Edits to an antibody Fv against a Bacillota AIG2-like protein

The target is a gamma-glutamylcyclotransferase AIG2-like domain-containing protein from Bacillota.

Target sequence: MIKHVFVYGTLMSGLANHHVLKPYIKAIEPAKTAGRIYHLPYGYPAYCDDDGNGEVTGELVELKDIDQALVSLDQLEDYFGPGCANNLYDRIVRPVIAADGRIVDAYIYAWHDRESLAVLGELVPGGDWREYIRNVSAPPWRLG

Starting heavy chain (HC) and light chain (LC), each numbered sequentially: VH: QVQLQESGPGLVAPSQSLSITCTVSGFPLSSKVLNWVRQPPGKGLEWLGMIVVNGDTYYNSALKSRLSISKDNSKSQVFLKMNSLHTDDTARYYCARQGAADLRYWGQGTTVTVSS VL: DIVLTQSPASLSASVGETVTITCRASGNVNILLAWYQQKQGKSPQLLVYYAKKLLDGVPSRFSGSGSGTQYSLKINSLQPDDFGSYYCQHHYSSLTFGGGTKLEIK

The predicted pose of the binder on its target:
Amino acid sequence: MIKHVFVYGTLMSGLANHHVLKPYIKAIEPAKTAGRIYHLPYGYPAYCDDDGNGEVTGELVELKDIDQALVSLDQLEDYFGPGCANNLYDRIVRPVIAADGRIVDAYIYAWHDRESLAVLGELVPGGDWREYIRNVSAPPWRLG
Amino acid sequence: QVQLQESGPGLVAPSQSLSITCTVSGFPLSSKVLNWVRQPPGKGLEWLGMIVVNGDTYYNSALKSRLSISKDNSKSQVFLKMNSLHTDDTARYYCARQGAADLRYWGQGTTVTVSS
Amino acid sequence: DIVLTQSPASLSASVGETVTITCRASGNVNILLAWYQQKQGKSPQLLVYYAKKLLDGVPSRFSGSGSGTQYSLKINSLQPDDFGSYYCQHHYSSLTFGGGTKLEIK
């Protein structure tokens, strides 16, 4: 049974939607997974799992009350179930590497339509969205 | 169940200001982008603006000087204000929650008539 | 700002016919184009996003196509429920709608 979620965006500690996770956190630690993330002009990132060359920095969260936690997370991410065309994100399972080298299978919310990411968003260099938004004084995605 | 409902004044005099509230449910407002769109009677759809997750706002360039969008995440409410009303601002006003690059969920709209 | 030009502005057709509505953008919108249906007195409803992707619950007789600056919505074998207004919309430099196409029963 999967009891962990990997978060890489607004759900991370100290960020805008962390409060959605907070009631369900048993433990939280820095972690990484393979893939890429894009910054969207809407103020949140999107994960793509289709290119084995990238690395994403985030947090591995061990959840208490996993069923209720997933109801809240799925609602936040517009995940309505496997194969639903209306999904904004898909909840998938990926191996996540904790800071001590442990490999843990965790849920991750990946952008449903991966082909739109290069058009809609900007690749986050180095895959660290917290660092990206902290260090970026330039505007996010240009709308003009 | 994603739901959006607009609430506005109905009738407003020219030169005054319009205020419309969009009350949302079925999702955390802090996680989603909300858009305002209007439709004058018998005419097409006109995008007014949006408020994104971090609270930044973007507006239709032709109307930007008269528009203000804000939100209260704790009340699940998004607000549209339009100043210096003209009679051709008479329209049905919609709030719509964005999907990816589309307006996926729409309210029923509220009609605002600008008349002396 | 990108301008979307829909054609035709109005169209009369019979049940069972196939119709095509076009949307031309004044600049490349990179498949960030959606199609909406609006029935008389109702809110718009999303049909197609990313130019070609059908929203769940939309009948398969609807299809979107196009790239760059040229996009189309095709409705095969028209049903009585398909009559109404259709709008294209893009989201790249701003969010704008086409002028609309009114599809009426002949």
């Amino acid at each position: 049974m999967i009891k962990h979620v990997f978060v890489y965006g607004t759900l991370m500690s100290g960020l805008a939607n962390h409060h959605v996770l907070k009631p369900y956190i048993k433990a939280i630690e820095p972690a990484k997974t393979a893939g890429r993330i894009y910054h969207l002009p809407y103020g949140y990132p999107a994960y793509c799992d289709d290119d084995g060359n990238g690395e994403v920095t985030g947090e591995l969260v061990e959840l208490k009350d996993i069923d209720q936690a997933l109801v809240s997370l799925d609602q936040l991410e517009d995940y309505f179930g496997p194969g639903c065309a209306n999904n904004l994100y898909d909840r998938i399972v990926r191996p996540v590497i904790a800071a001590d080298g442990r490999i843990v299978d965790a849920y991750i919310y990946a952008w449903h339509d991966r082909e739109s990411l290069a058009v809609l968003g900007e690749l986050v260099p180095g895959g660290d969205w917290r660092e990206y938004i902290r260090n970026v004084s330039a505007p996010p995605w240009r709308l003009g | 169940q994603v739901q959006l409902q607009e609430s506005g004044p109905g009738l407003v005099a020219p030169s005054q200001s319009l205020s419309i509230t969009c009350t949302v449910s079925g999702f955390p407002l802090s996680s989603k982008v909300l858009n305002w769109v209007r439709q004058p009677p018998g005419k097409g759809l006109e995008w007014l603006g949006m408020i994104v997750v971090n609270g930044d706002t973007y507006y239709n360039s032709a109307l930007k000087s008269r528009l203000s969008i804000s939100k209260d995440n704790s009340k699940s409410q998004v607000f549209l204000k339009m100043n210096s009303l003209h009679t051709d601002d008479t329209a049905r006003y919609y709030c719509a929650r964005q999907g990816a690059a589309d307006l996926r969920y729409w309210g029923q709209g509220t009609t605002v008539t600008v008349s002396s | 700002d990108i301008v979307l030009t829909q054609s035709p502005a109005s169209l009369s057709a019979s049940v069972g016919e196939t119709v095509t509505i076009t949307c031309r953008a004044s600049g490349n919108v990179n498949i960030l184009l959606a199609w909406y249906q609006q029935k008389q007195g109702k809110s718009p409803q999303l049909l197609v996003y990313y130019a070609k992707k059908l929203l769940d619950g939309v009948p398969s007789r609807f299809s979107g196509s196009g790239s760059g600056t040229q996009y189309s919505l095709k409705i095969n074998s028209l049903q009585p429920d398909d009559f109404g207004s259709y709008y294209c919309q893009h989201h790249y430099s701003s969010l704008t709608f086409g002028g609309g196409t009114k599809l009426e029963i002949k």

All structures here are computational predictions, and each outcome is calculated from the modelled interface rather than measured.

The first mutant has aspartate in place of HC Lys32, in CDR-H1, and shows a large predicted loss against the starting design. The lysine donates a hydrogen bond to the backbone of target Leu76, whereas with aspartate the complex cannot be modelled reliably. Aspartate is shorter, cannot donate that bond and would bring negative charge near target Glu77 and Asp78, any of which may contribute. The starting sequence remains the working design.

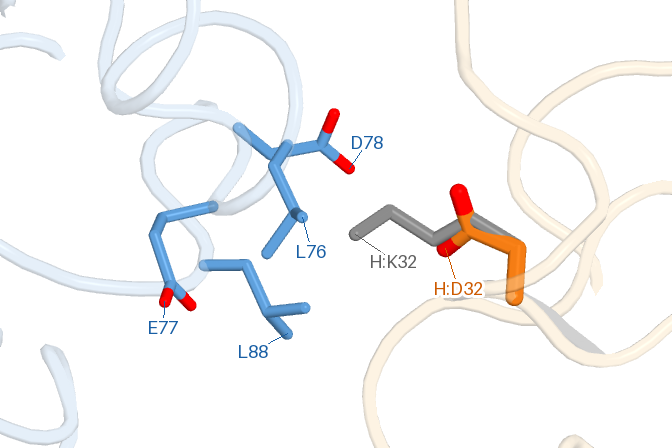
Aspartate in place of HC Lys32, overlaid on the earlier pose near target Leu76, Glu77 and Asp78, with the old side chain gray, the new one orange and target residues blue. Here and below, any dashes link polar atoms that lie close in one sampled model; some don't hold up in repeat predictions, and the text doesn't count them.

Asparagine in place of HC Val53, in CDR-H2, gives a large predicted loss and is dropped. Valine forms a backbone-to-backbone hydrogen bond with target Tyr42 and rests against target Tyr44. Asparagine keeps both contacts and also meets target Gly43, so lost contacts do not explain the result. One possibility is that a polar amide is costly to bury beside an aromatic ring.

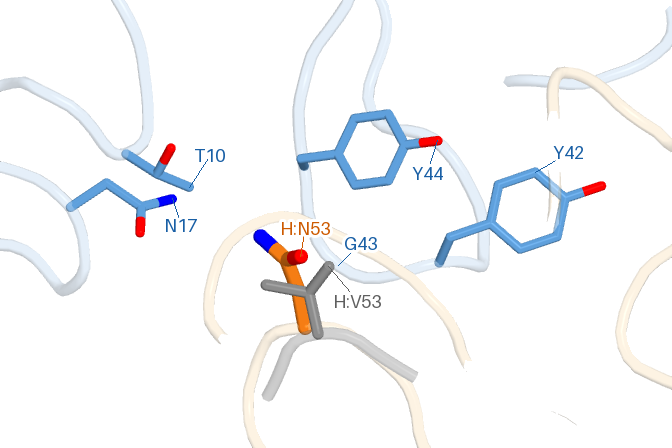
Asparagine in place of HC Val53, with target Tyr42, Gly43 and Tyr44.

With arginine in place of LC Tyr92, in CDR-L3, the prediction is essentially unchanged. The tyrosine only grazes target Leu143, and the arginine is just as loosely associated with target Val119. Elsewhere, HC Tyr58 comes against target Pro140 and LC Asp56 adds a hydrogen bond to the backbone of target Asn86. These bring no net benefit, and the working design stays as it is.

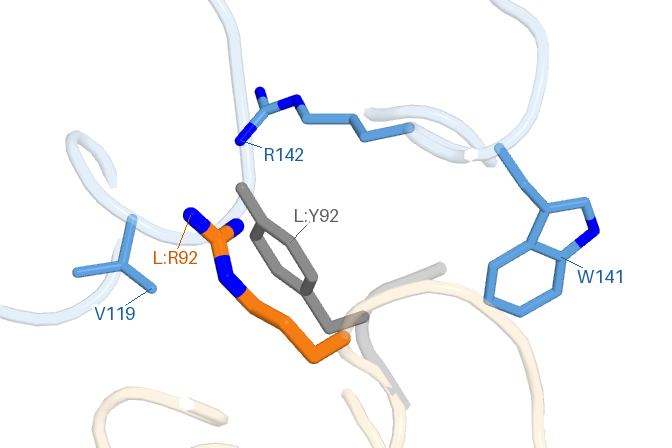
Arginine in place of LC Tyr92, with target Val119, Trp141 and Arg142.

Leucine in place of HC Pro28, in CDR-H1, brings a predicted gain. Both residues lie against Leu76, on a helix of the target, so the partner is the same. The longer, more adaptable leucine may fit this hydrophobic spot better, or removing proline may let the loop settle. HC Leu28 joins the working design.

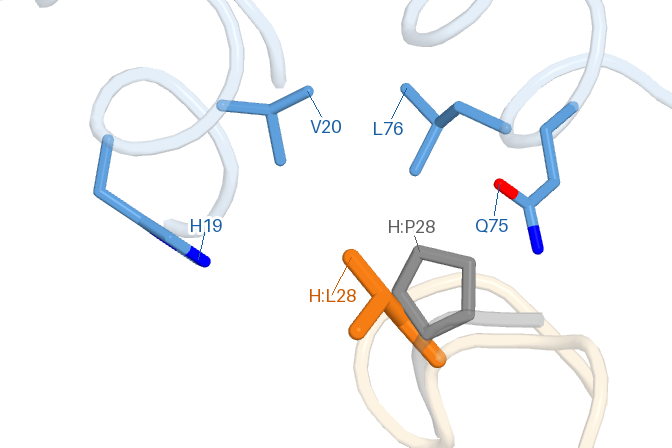
Leucine in place of HC Pro28, with target His19, Val20, Gln75 and Leu76.

Asparagine in place of HC Asp56, in CDR-H2, makes no appreciable predicted difference and is not kept. Neither residue has a consistent contact with the target, which probably explains why removing the charge matters so little. HC Val53 loses its packing against target Gly43 at no evident cost.

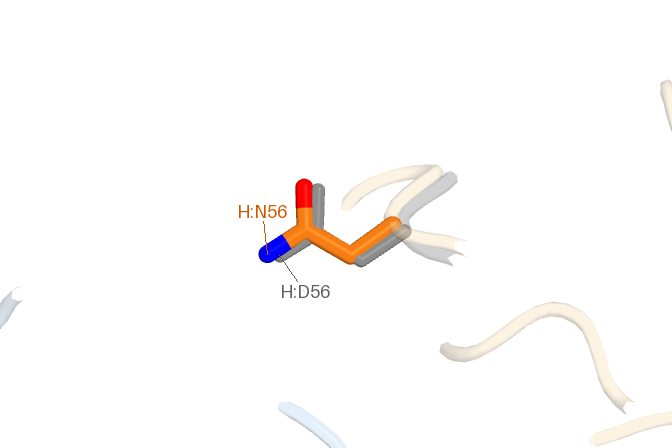
Asparagine in place of HC Asp56, with no target residue near enough to draw.

Tryptophan in place of LC Leu32, in CDR-L1, produces a large predicted loss. Leucine nestles against Val119 and Leu120, a hydrophobic pair on a target helix, while the mutant has no dependable placement on the target. Tryptophan is also hydrophobic, so the likely trouble is the bulk and rigidity of its ring. The leucine stays.

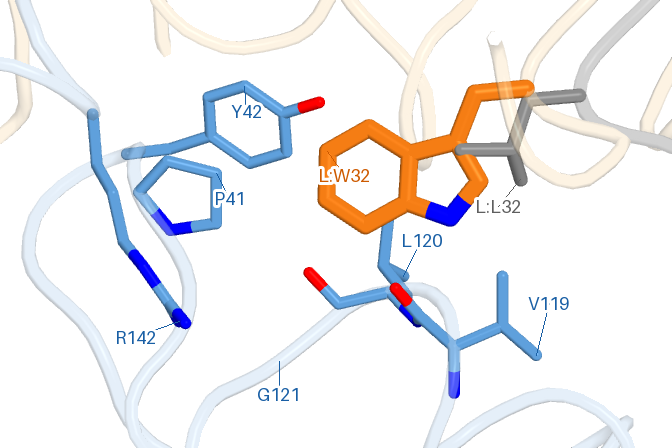
Tryptophan in place of LC Leu32, with target Pro41, Tyr42, Val119 and Leu120.

A mutant with glutamine in place of LC Asp56, in CDR-L2, is predicted to be about level with the working design. Aspartate lies against target Ala85 and Asn86 and hydrogen bonds to the backbone of the former, while its own backbone bonds to the latter. Glutamine keeps only the bond from its own backbone, suggesting that the aspartate side chain adds little overall. The edit is set aside.

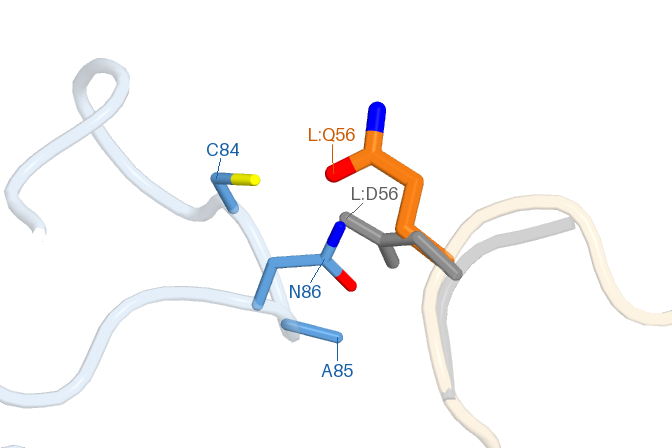
Glutamine in place of LC Asp56, with target Cys84, Ala85 and Asn86.

Lysine in place of HC Val33, in CDR-H1, leads to a large predicted loss. Valine is one of several binder residues gathered around target Tyr42, and with lysine there the model finds no trustworthy arrangement of the complex. A long, charged side chain probably lacks both room and access to water beside that ring. The working design keeps valine.

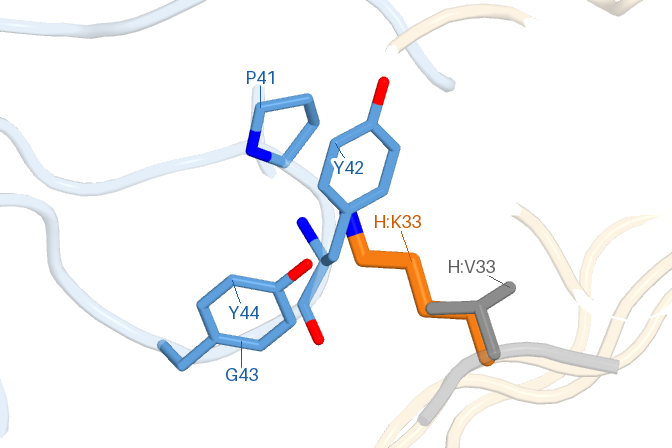
Lysine in place of HC Val33, overlaid on the earlier pose near target Pro41, Tyr42, Gly43 and Tyr44.

For arginine in place of LC Leu32, the result is a large predicted loss, and the edit is discarded. The leucine's fit against target Val119 and Leu120 gives way to an uncertain docking. Charge may be unwelcome on this patch, but arginine and tryptophan are both larger than leucine, so crowding is the simplest inference that covers both.

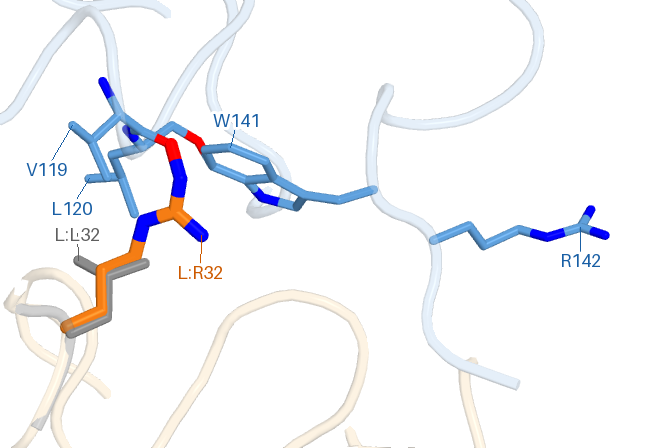
Arginine in place of LC Leu32, with target Val119, Leu120, Trp141 and Arg142.

Methionine in place of LC Asn30, in CDR-L1, comes out as a predicted loss. Either side chain sits against target Val119, so the contacts offer no clear cause. Making a residue more hydrophobic does not automatically help, even when its neighbor on the target is nonpolar. Asparagine is retained.

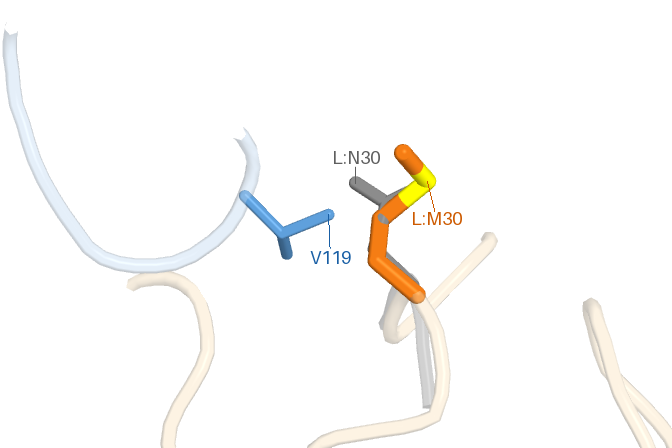
Methionine in place of LC Asn30, with target Val119.

Putting histidine in place of HC Lys32 causes a predicted loss, so lysine stays. The hydrogen bond to the backbone of target Leu76 disappears, and the ring makes only glancing contact with target Leu76, Asp78 and Leu88. Histidine probably lacks the reach of lysine. It is also mostly neutral, which may be why it costs less than the negatively charged aspartate.

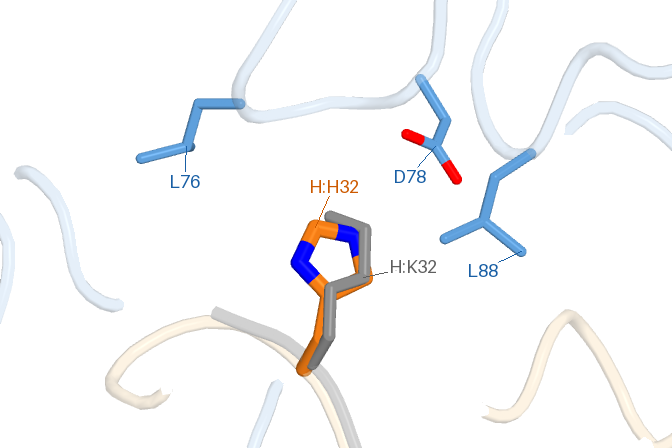
Histidine in place of HC Lys32, with target Leu76, Asp78 and Leu88.

Lysine in place of LC His91, in CDR-L3, leaves the prediction about where it is. Histidine both touches target Tyr42 and hydrogen bonds to it. Lysine preserves only the packing, and HC Gln98 also loses its hydrogen bond to that tyrosine. This suggests that covering the ring matters more than these particular bonds. The edit is not carried forward.

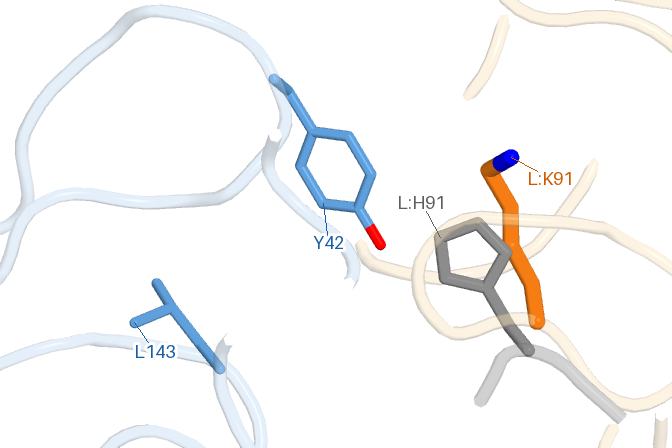
Lysine in place of LC His91, with target Tyr42 and Leu143.

Isoleucine in place of LC Asp56 is predicted to be neutral and is not adopted. It keeps the packing and the backbone hydrogen bond with target Asn86 but gives up the aspartate's contacts with target Ala85. LC Tyr49 moves its hydrogen bond from the backbone of target Ala85 to target Asn86, and LC Lys53 takes up that backbone while losing a salt bridge to target Glu115. HC Lys32 gains a salt bridge to target Asp78, and HC Ala100 leaves target Trp111. The shifts appear to cancel.

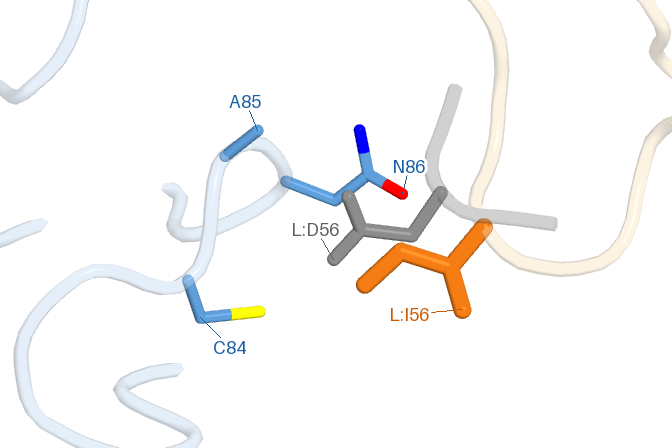
Isoleucine in place of LC Asp56, with target Cys84, Ala85 and Asn86.

Arginine in place of LC Tyr92, now in a design carrying HC Leu28, yields a predicted gain. The tyrosine merely brushes target Arg142, and the arginine has no lasting target contact. LC Tyr49, however, gains packing and a hydrogen bond with target Asp113, while HC Ser30 loses its backbone hydrogen bond to target Asn17 and HC Ala100 parts from target Trp111. The benefit seems indirect, and the contacts do not settle why the same edit is neutral in the starting design. LC Arg92 enters the working design.

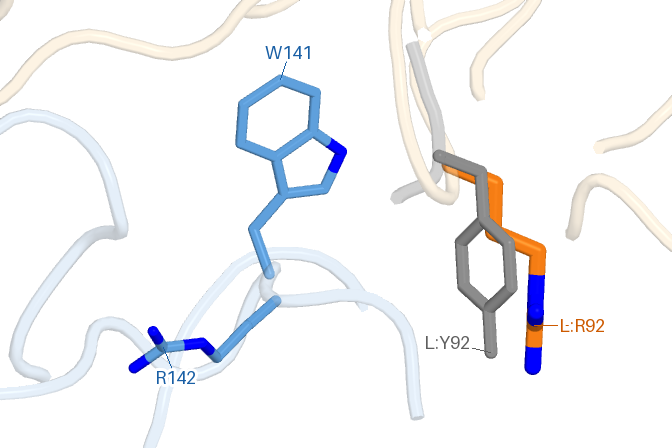
Arginine in place of LC Tyr92, with target Trp141 and Arg142.

With arginine in place of HC Lys32, there is neither a predicted gain nor a loss. Arginine preserves the hydrogen bond to the backbone of target Leu76 and adds packing against target Leu88, and the backbone of HC Ser30 bonds to target Asn17 again. Taken with aspartate and histidine, this suggests that the position needs a long, positively charged donor. Lysine already serves and is kept.

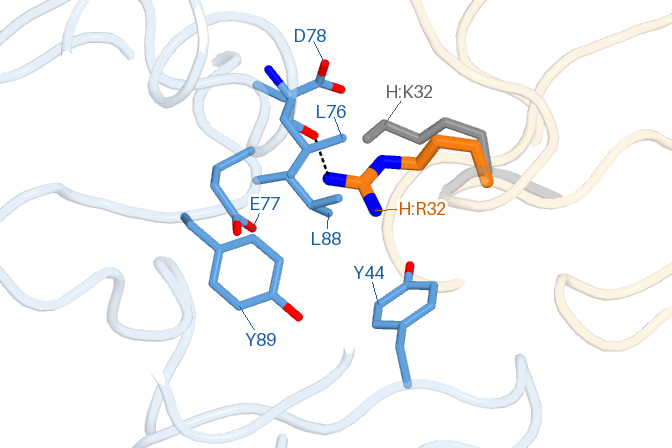
Arginine in place of HC Lys32, with target Leu76, Glu77, Asp78 and Leu88.

Glycine in place of LC Ser93, in CDR-L3, has little predicted effect. Serine only skims target Trp141 and Leu143, whereas glycine makes a backbone-to-backbone hydrogen bond with that leucine. The extra flexibility of glycine may offset the bond, or a contact so near the end of the target chain may count for little. Serine remains.

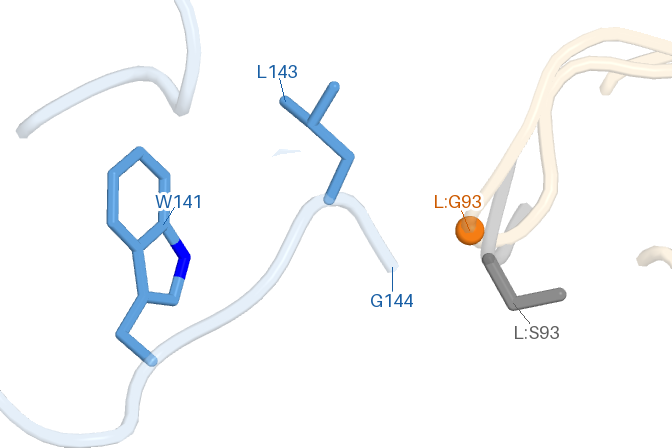
Glycine in place of LC Ser93, with target Trp141, Leu143 and Gly144.

Alanine in place of HC Ser31, in CDR-H1, gives a predicted gain and is kept. Both residues lean on target Leu76, and the mutant recovers the hydrogen bond from the HC Ser30 backbone to target Asn17. That bond also returns in the neutral HC Arg32 mutant, so it may not be the main cause. More plausibly, a methyl group suits the leucine surface better than a side chain bearing a hydroxyl.

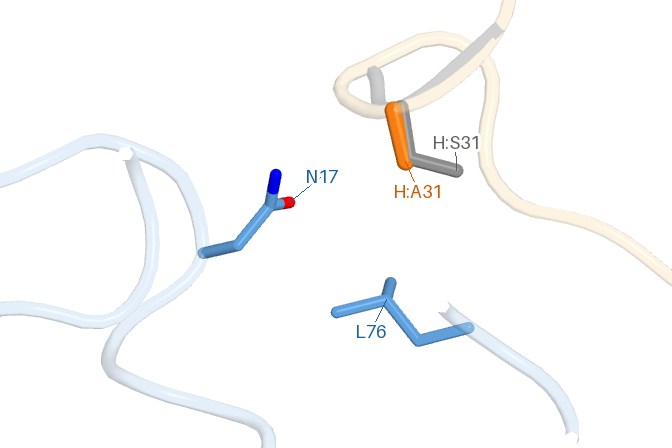
Alanine in place of HC Ser31, with target Asn17 and Leu76.

The best design overall combines HC Leu28, HC Ala31 and LC Arg92. It shows a large predicted gain over the start, and its interface is modelled with confidence.

Final sequence: VH: QVQLQESGPGLVAPSQSLSITCTVSGFLLSAKVLNWVRQPPGKGLEWLGMIVVNGDTYYNSALKSRLSISKDNSKSQVFLKMNSLHTDDTARYYCARQGAADLRYWGQGTTVTVSS VL: DIVLTQSPASLSASVGETVTITCRASGNVNILLAWYQQKQGKSPQLLVYYAKKLLDGVPSRFSGSGSGTQYSLKINSLQPDDFGSYYCQHHRSSLTFGGGTKLEIK

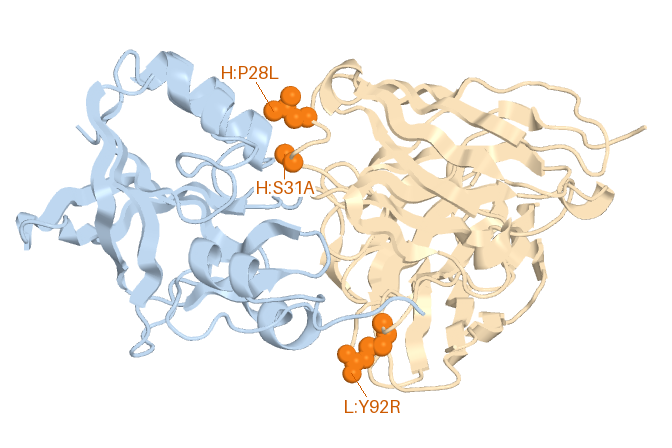
The whole final complex, with the target pale blue, the binder pale orange and the side chains that differ from the start shown as orange spheres.

The predictions favor a binder that surrounds target Tyr42 with closely fitting nonpolar side chains. HC Val33, Met50 and Val52 lie against it, and HC Val53 pairs with its backbone while covering target Gly43 and Tyr44. HC Gln98, the HC Ala100 backbone and LC His91 add hydrogen bonds to the tyrosine, although the two side-chain bonds appear dispensable.

Around target Leu76, the preference is for leucine at HC 28, alanine at HC 31 and a long, positive donor, lysine or arginine, at HC 32. Nearby, HC Arg97 forms a salt bridge with target Asp78. At target Val119, the favored residues among those tried are leucine at LC 32 and asparagine at LC 30. LC Tyr49, Tyr50 and Lys53 meet the region of target Asp113 with aromatic packing, hydrogen bonds and salt bridges, though no mutant tests them or HC Arg97. Position 56 of each chain tolerates the substitutions tried, and arginine at LC 92 seems to help indirectly and only in some contexts.

The predictions argue against lysine at HC 33 and asparagine at HC 53 beside the target's tyrosines, shorter or acidic residues at HC 32, bulky replacements for LC Leu32, and methionine at LC 30. They favor refining the nonpolar fit around target Leu76 while preserving the valines and leucine already seated against target Tyr42, Tyr44 and Val119.